Design review of a minibinder against a bS18 acetyltransferase

The starting design was a 71-residue minibinder of three helices, modelled with its third helix lying across the target, the [ribosomal protein bS18]-alanine N-acetyltransferase from Lachnospiraceae. All structures were predicted, and every effect came from comparing computed interfaces rather than from measurement.

Target sequence: MDIRILNREDAQEVEALEREAFPDPWSLKSIEGTLEQKNYVNLGVWREGELLGYLFFSCMMDEGEIIRIATAPKERRKGIAKLLFSELKKNCLAQGVDKWMLDVRTGNDAALACYRKLGFCEDGRRKDFYKDPVEDAILMSCELR

Starting binder sequence: LFEWVKGQAEFIYEEYRDHDPLFEGYFAEFQAKAAAYRAALGDERLAFRRLKEVKRAWRVLKRLASRYRYQ

In silico complex, binder last:
Amino acid sequence: MDIRILNREDAQEVEALEREAFPDPWSLKSIEGTLEQKNYVNLGVWREGELLGYLFFSCMMDEGEIIRIATAPKERRKGIAKLLFSELKKNCLAQGVDKWMLDVRTGNDAALACYRKLGFCEDGRRKDFYKDPVEDAILMSCELR
Amino acid sequence: LFEWVKGQAEFIYEEYRDHDPLFEGYFAEFQAKAAAYRAALGDERLAFRRLKEVKRAWRVLKRLASRYRYQ
Repeated sequence: MDIRILNREDAQEVEALEREAFPDPWSLKSIEGTLEQKNYVNLGVWREGELLGYLFFSCMMDEGEIIRIATAPKERRKGIAKLLFSELKKNCLAQGVDKWMLDVRTGNDAALACYRKLGFCEDGRRKDFYKDPVEDAILMSCELR
Repeated sequence: LFEWVKGQAEFIYEEYRDHDPLFEGYFAEFQAKAAAYRAALGDERLAFRRLKEVKRAWRVLKRLASRYRYQ
């Protein structure tokens, strides 16, 4: 397996995985726009030309946000997310970013368990932040030092 | 950095304020953080902290808006 920065030319592979991973996938236009942003670190895990998972990270100053993370359904629970976060940590420490932030649905127990194992802690909640269905968000952060 | 973030937050608010009543409250929080940043400009350390708060308030507006554009 190979981990690398995603480029605009990867957008169609990202879209294909996005459609497999989410019932409400991002559009190709949104993916292309994200891959072109200077302040993003966008990582993909590849095996023999196949994209297995990806992560979008937006940073500013000494902190950043996990914007989107996806794993191909057939590759779930095989450590793809762990590989993505490990590579992101190396990149962030080299750039002087020392804190990660994310938001997650209160009912997403699998993601919450994963983030807690990675060292994220709850910072707060936002009522009715998510839609379709309406759901609170849990705000989490992880200090890299 | 501040003027760019402020322009982005204002654009998001004007574009999306009618989509969800939450935008009004979060934009008010953004405006409060922006004012606190401007009040801190004579103190470099405090201004740095306030700018991080402005960024975080803008982040919330951006995430809320993504529910209506990217999904």

At one end of the site, the binder's Leu1, Val5, Phe48, Leu51 and Trp58 gathered around the target's Met60 and Met61. In the middle, lysines and arginines of helix 3 faced an acidic stretch formed by the target's Asp62, Glu63, Glu65 and Asp103. Farther along, the binder's Tyr26, Val60 and Leu64 met Phe129, part of a target loop that continued through Tyr130 and Lys131. Each mutant was made from, and compared with, the best design at that point, called the incumbent.

1. R67Q replaced an arginine late in the binder's helix 3 that had rested against the target's Tyr130. Against the target, R67Q was predicted to make for a far better binder, and the mutant became the incumbent. The glutamine kept the Tyr130 contact, reached the target's Lys131 and hydrogen-bonded to its backbone. Elsewhere, binder Glu29 lost a salt bridge to target Arg126. Removing a positive charge from beside Lys131 may have mattered more than the new hydrogen bond.

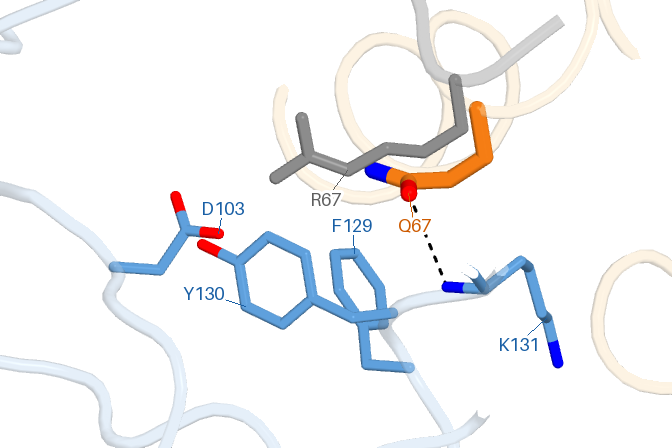
R67Q is shown with the old side chain in gray, the new one in orange, and the target's Asp103, Phe129, Tyr130 and Lys131 in blue. Dashes in these pictures mark polar contacts in a single prediction; the discussion ignores those that don't recur across predictions.

2. R63E reversed the charge of a helix 3 arginine that had paired with the target's Asp103, hydrogen-bonded to the backbone of its Ile67 and leaned on its Phe129. Once R63E was in the sequence, predicted affinity was far lower, and the incumbent stood. The mutant could not be placed reliably on the target, so its contacts were unknown. A carboxylate facing the target's Glu65 and Asp103 probably turned attraction into repulsion.

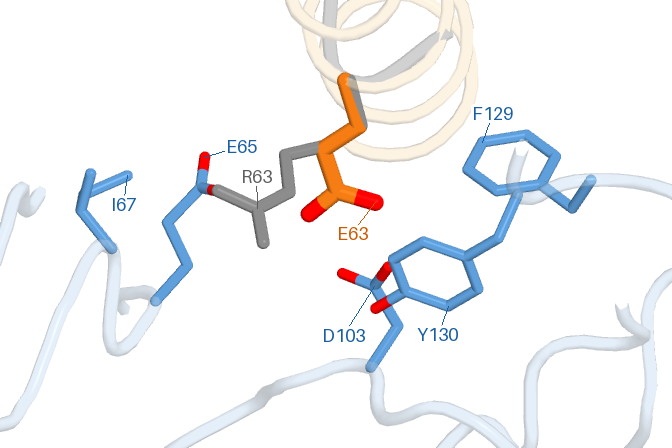
R63E is laid onto the incumbent's pose beside the target's Glu65, Ile67, Asp103, Phe129 and Tyr130.

3. L1V shortened the binder's first residue, which had touched the target's Met60 and Met61. The predicted affinity for L1V was essentially unaltered, and leucine stayed. The valine made no lasting contact, and binder Trp4 also came away from Met60. Packing by this terminal residue apparently contributed little.

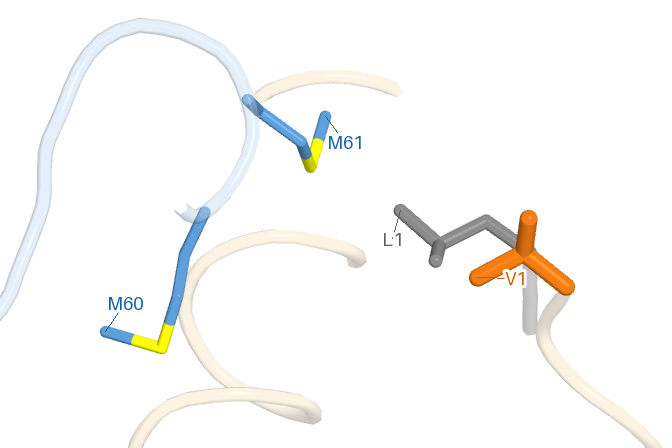
L1V is shown with the target's Met60 and Met61.

4. R63K exchanged one basic side chain for another where the binder's arginine had engaged the target's Asp103, Phe129 and Ile67 backbone. With R63K, modelled binding improved, and the substitution was carried forward. The lysine gave up the backbone hydrogen bond but formed salt bridges with both Glu65 and Asp103 of the target while staying against Phe129. Binder Lys62 lost its own bridge to Glu65. The compact ammonium group may have fitted between the carboxylates better than the broad guanidinium had.

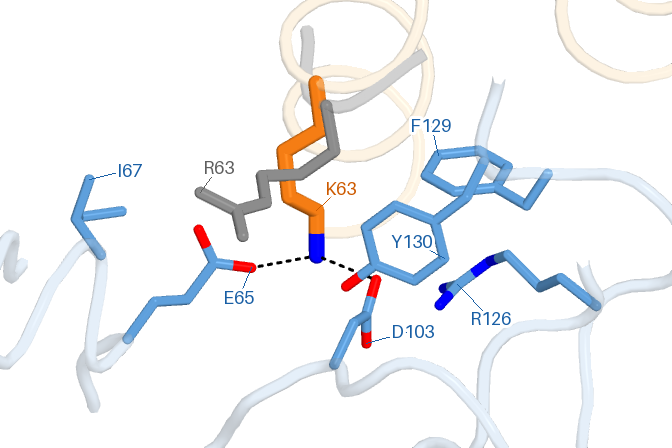
R63K appears among the target's Glu65, Ile67, Asp103, Arg126, Phe129 and Tyr130.

5. K55V put a small hydrophobic residue in place of a helix 3 lysine that had lain against the target's Met60 and formed a salt bridge with its Glu63. K55V made for a better binder in the prediction, and this mutant took over as incumbent. The valine touched only Met60, while binder Arg59 gained hydrogen bonds to the side chain and backbone of target Ser58. A nonpolar neighbour for the methionine seemed to be worth more than the salt bridge, although the change at Arg59 could also have contributed.

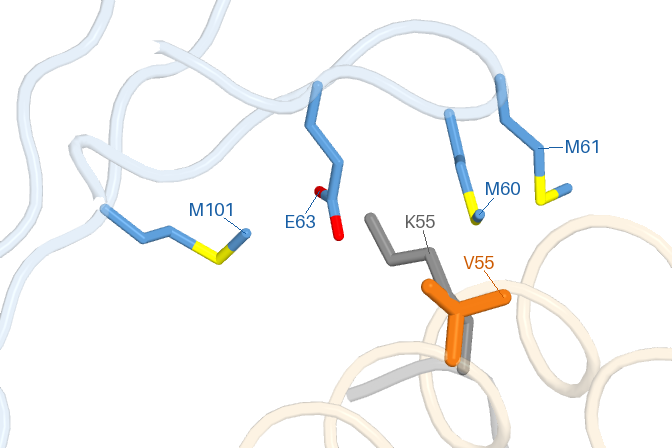
K55V is drawn with the target's Met60, Met61, Glu63 and Met101.

6. R49E reversed a charge early in helix 3, where the binder's arginine had made no consistent contact with the target. Once R49E was in place, computed affinity was about the same, and the substitution was set aside. The glutamate did not engage the target either. This position probably lay too far from the acidic stretch for its charge to matter.

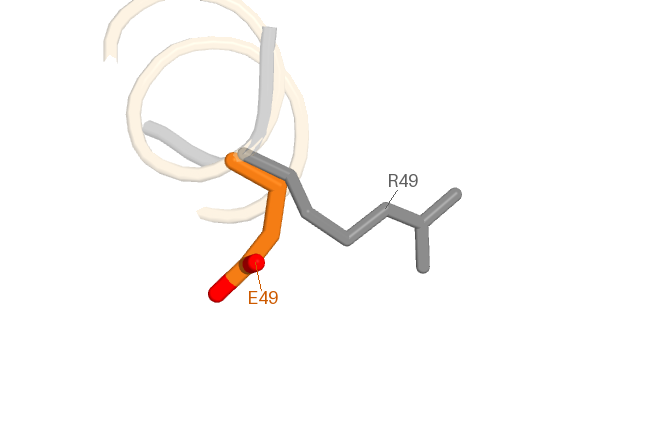
R49E is shown with no target residue close enough to draw.

7. R69G removed a side chain from the binder's C-terminal loop, an arginine that had no regular partner on the target. Predicted affinity for R69G was improved, and the mutant became the incumbent. The glycine had no partner either, and the contacts did not explain the gain. Greater backbone freedom just beyond helix 3 was one possible cause.

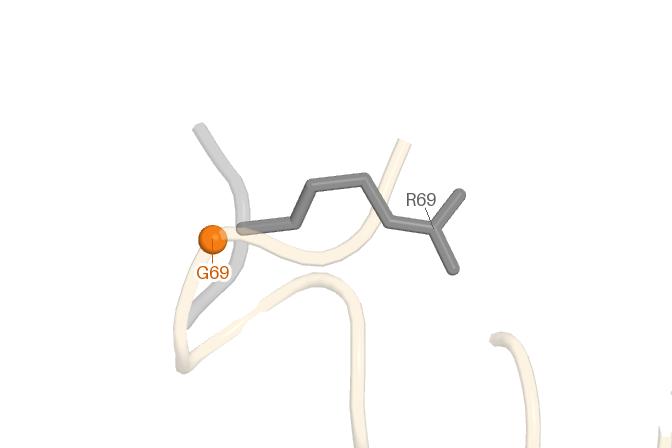
R69G is shown with no target residue within drawing range.

8. F48Y added a hydroxyl to a helix 3 ring that had sat against the target's Met61 and Asp62. With F48Y, predicted binding held about steady, so phenylalanine remained. The tyrosine preserved that packing and hydrogen-bonded to Asp62. A hydrogen bond near solvent often just replaces one to water, which may explain why it brought no clear benefit.

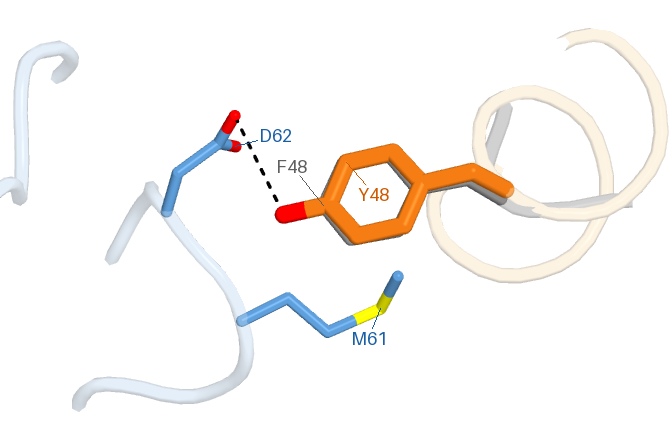
F48Y appears beside the target's Met61 and Asp62.

9. Q67I replaced the binder glutamine that had touched the target's Tyr130 and, in this incumbent, hydrogen-bonded to the backbone of its Phe129 and Lys131. Against the target, Q67I was expected to make for a largely unchanged binder, and glutamine was kept. The isoleucine lost the hydrogen bonds but lay along Phe129, Tyr130 and Lys131. Nonpolar contact apparently served as well as polar bonding, consistent with the earlier gain having come from losing the arginine.

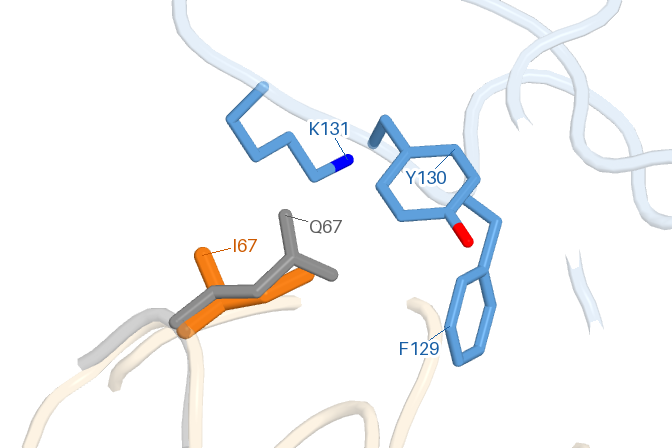
Q67I is shown against the target's Phe129, Tyr130 and Lys131.

10. D20E lengthened an acidic residue in the loop after the binder's first helix, where it had formed a salt bridge with the target's Lys131. Once D20E was in the sequence, modelled affinity was practically unchanged, and the incumbent stood. The glutamate made the same bridge. The flexible lysine could presumably reach a carboxylate at either length.

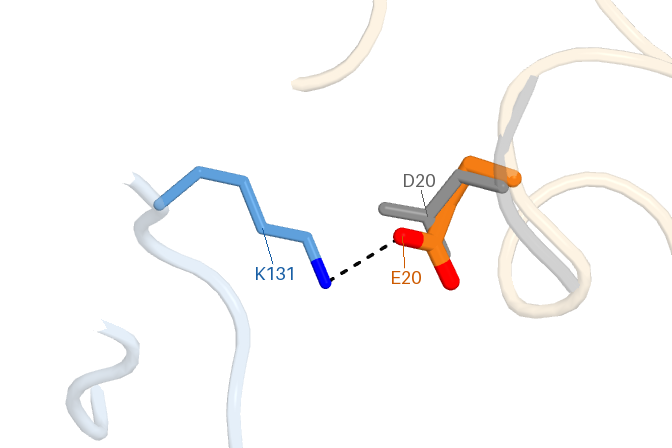
D20E is drawn with the target's Lys131.

11. L1M placed a longer, unbranched side chain at the binder's N-terminus, where leucine by then touched only the target's Met61. The computed affinity for L1M was about unaltered, and the substitution was not kept. The methionine reached both Met60 and Met61, but binder Trp4 lost its contact with Met60. The gain and loss may have cancelled, or the terminus may simply have mattered little, as L1V suggested.

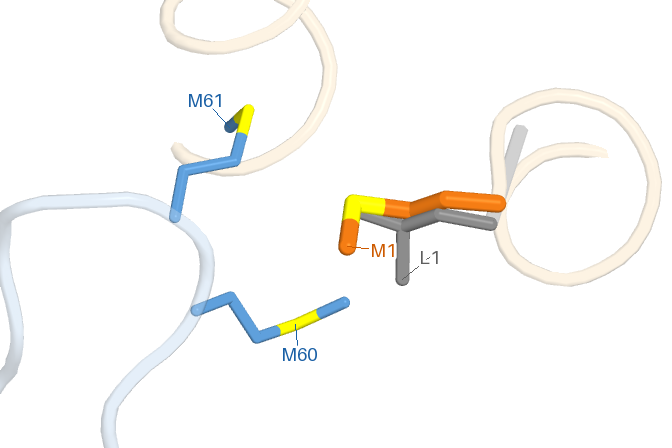
L1M appears next to the target's Met60 and Met61.

12. F48W enlarged the binder ring that had rested on the target's Met61 and Asp62. With F48W, binding stayed roughly level in the prediction, and phenylalanine was again retained. The tryptophan held on to Met61 but no longer touched Asp62. Since phenylalanine, tyrosine and tryptophan fared alike, their shared contact with the methionine was probably the useful feature.

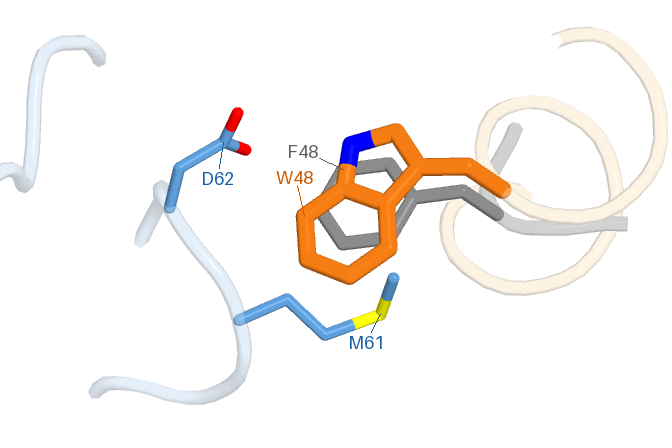
F48W is shown with the target's Met61 and Asp62.

13. R49K preserved the positive charge at a helix 3 position where the binder's arginine had stayed clear of the target. R49K made for much the same predicted binder, and arginine remained. The lysine also stayed clear. Together with R49E, this suggested a position outside the working interface.

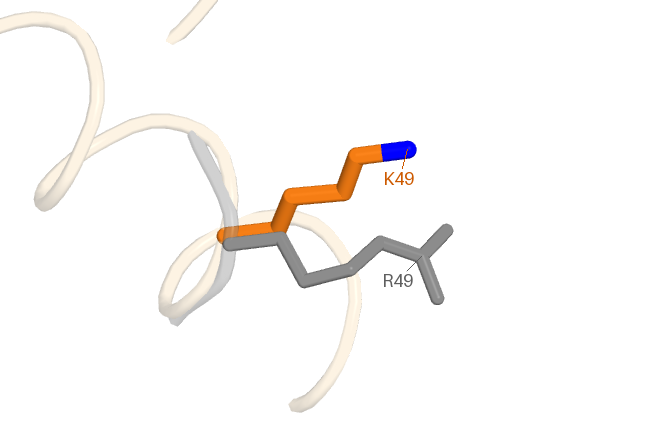
R49K is shown with no target residue near enough to include.

14. V60W introduced a bulky ring into helix 3, where the binder's valine had touched the target's Arg126 and Phe129. Once V60W was present, expected affinity was about unchanged, and valine stayed. The tryptophan kept those neighbours and extended to the target's Asp103 and Leu139. Binder Glu29 regained its salt bridge with Arg126, while binder Gln67 lost contact with target Tyr130. There appeared to be room for the ring, but adjustments nearby may have offset the extra packing.

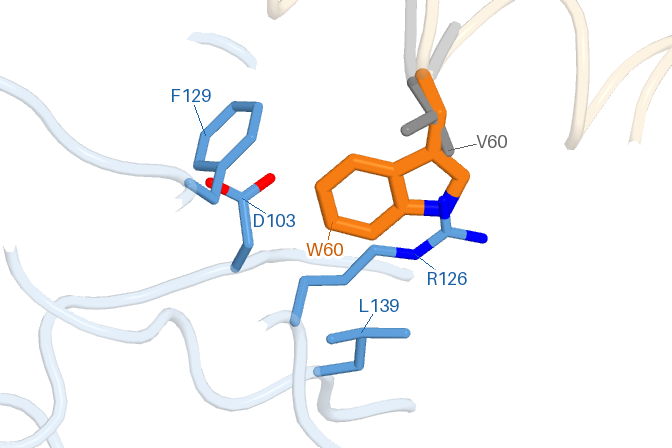
V60W appears among the target's Asp103, Arg126, Phe129 and Leu139.

15. L22D put an acid into the binder's helix 2, where leucine had only grazed the target loop from Lys127 to Lys131. Predicted affinity for L22D was effectively unaltered, and the incumbent was retained. The aspartate formed a salt bridge with Lys131. That lysine already had a partner in binder Asp20, so another acid probably had little to add.

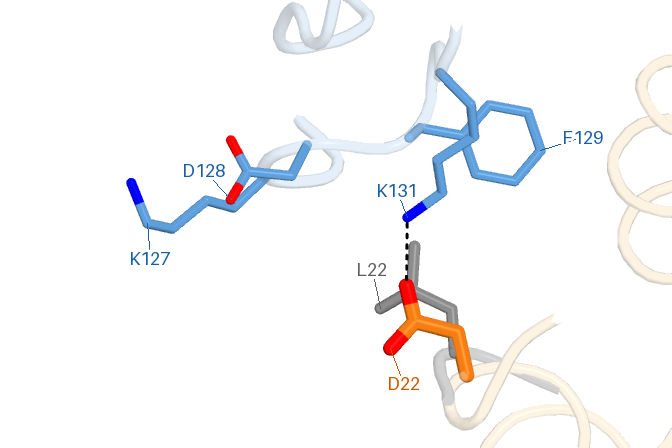
L22D is drawn with the target's Lys127, Asp128, Phe129 and Lys131.

16. Q71G removed the side chain of the binder's last residue, which had lain against the target's Ser30. With Q71G, computed binding held roughly steady, and glutamine stayed. The glycine hydrogen-bonded to Ser30 through its own backbone. At a chain end that was likely mobile, neither kind of contact seemed to count for much.

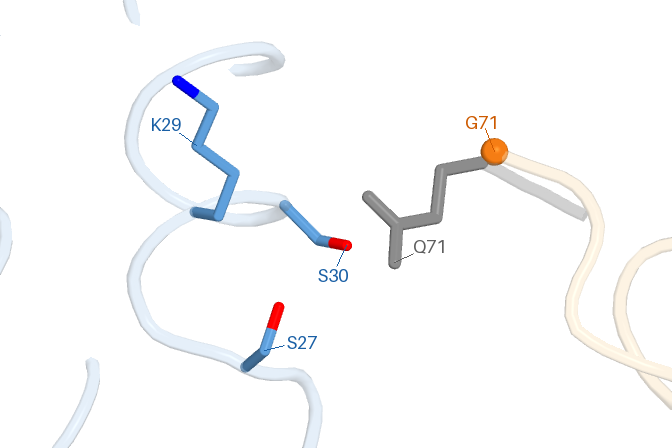
Q71G is shown near the target's Ser27, Lys29 and Ser30.

17. Q71N shortened the same binder glutamine beside the target's Ser30 while keeping its amide. Against the target, Q71N was predicted to make for a nearly unchanged binder, and it was not adopted. The asparagine had no persistent contact, which supported the view that touching Ser30 was dispensable.

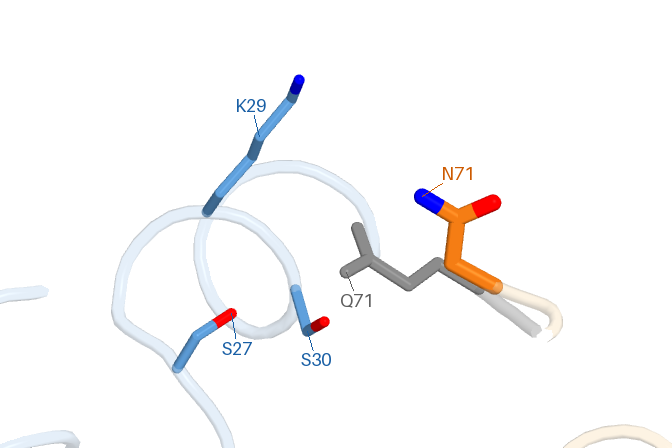
Q71N appears with the target's Ser27, Lys29 and Ser30.

The best design of the series was the incumbent established by mutant 7, carrying K55V/R63K/R67Q/R69G. It was predicted to bind far better than the starting design, and its interface was modelled with confidence.

Final binder sequence: LFEWVKGQAEFIYEEYRDHDPLFEGYFAEFQAKAAAYRAALGDERLAFRRLKEVVRAWRVLKKLASQYGYQ

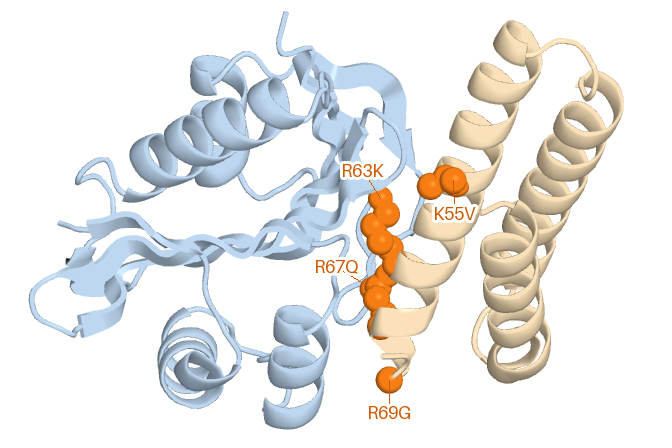
The final complex is shown with the target in pale blue, the binder in pale orange and the side chains that differ from the start as orange spheres.

The predictions favored a helix whose chemistry followed the target's surface from hydrophobic to acidic to aromatic. Around the target's Met60 and Met61, they favored nonpolar side chains: valine over lysine at binder position 55, with any of the aromatics tried at 48. The binder's Trp4, Leu51 and Trp58 completed that patch but were never varied. Opposite the acidic stretch, they favored a positive charge at binder position 63, preferably lysine, bridging the target's Glu65 and Asp103. The binder's Lys52, Arg56 and Arg59, also untested, paired with the target's Asp62, Glu63 and Glu65, respectively.

Along the target loop from Phe129 to Lys131, the predictions favored an uncharged residue at binder position 67, either glutamine or isoleucine. They accepted valine or tryptophan at 60, which met Phe129 along with the binder's Tyr26 and Leu64, and either acid at 20. Glycine was preferred to arginine at 69 for no visible reason, while the substitutions at binder positions 1, 22, 49 and 71 made little difference, as did extra polar contacts at the rim. The choices to avoid most, by these predictions, were an arginine at binder position 67, beside the target's Lys131, and an acid at binder position 63, facing the target's carboxylates.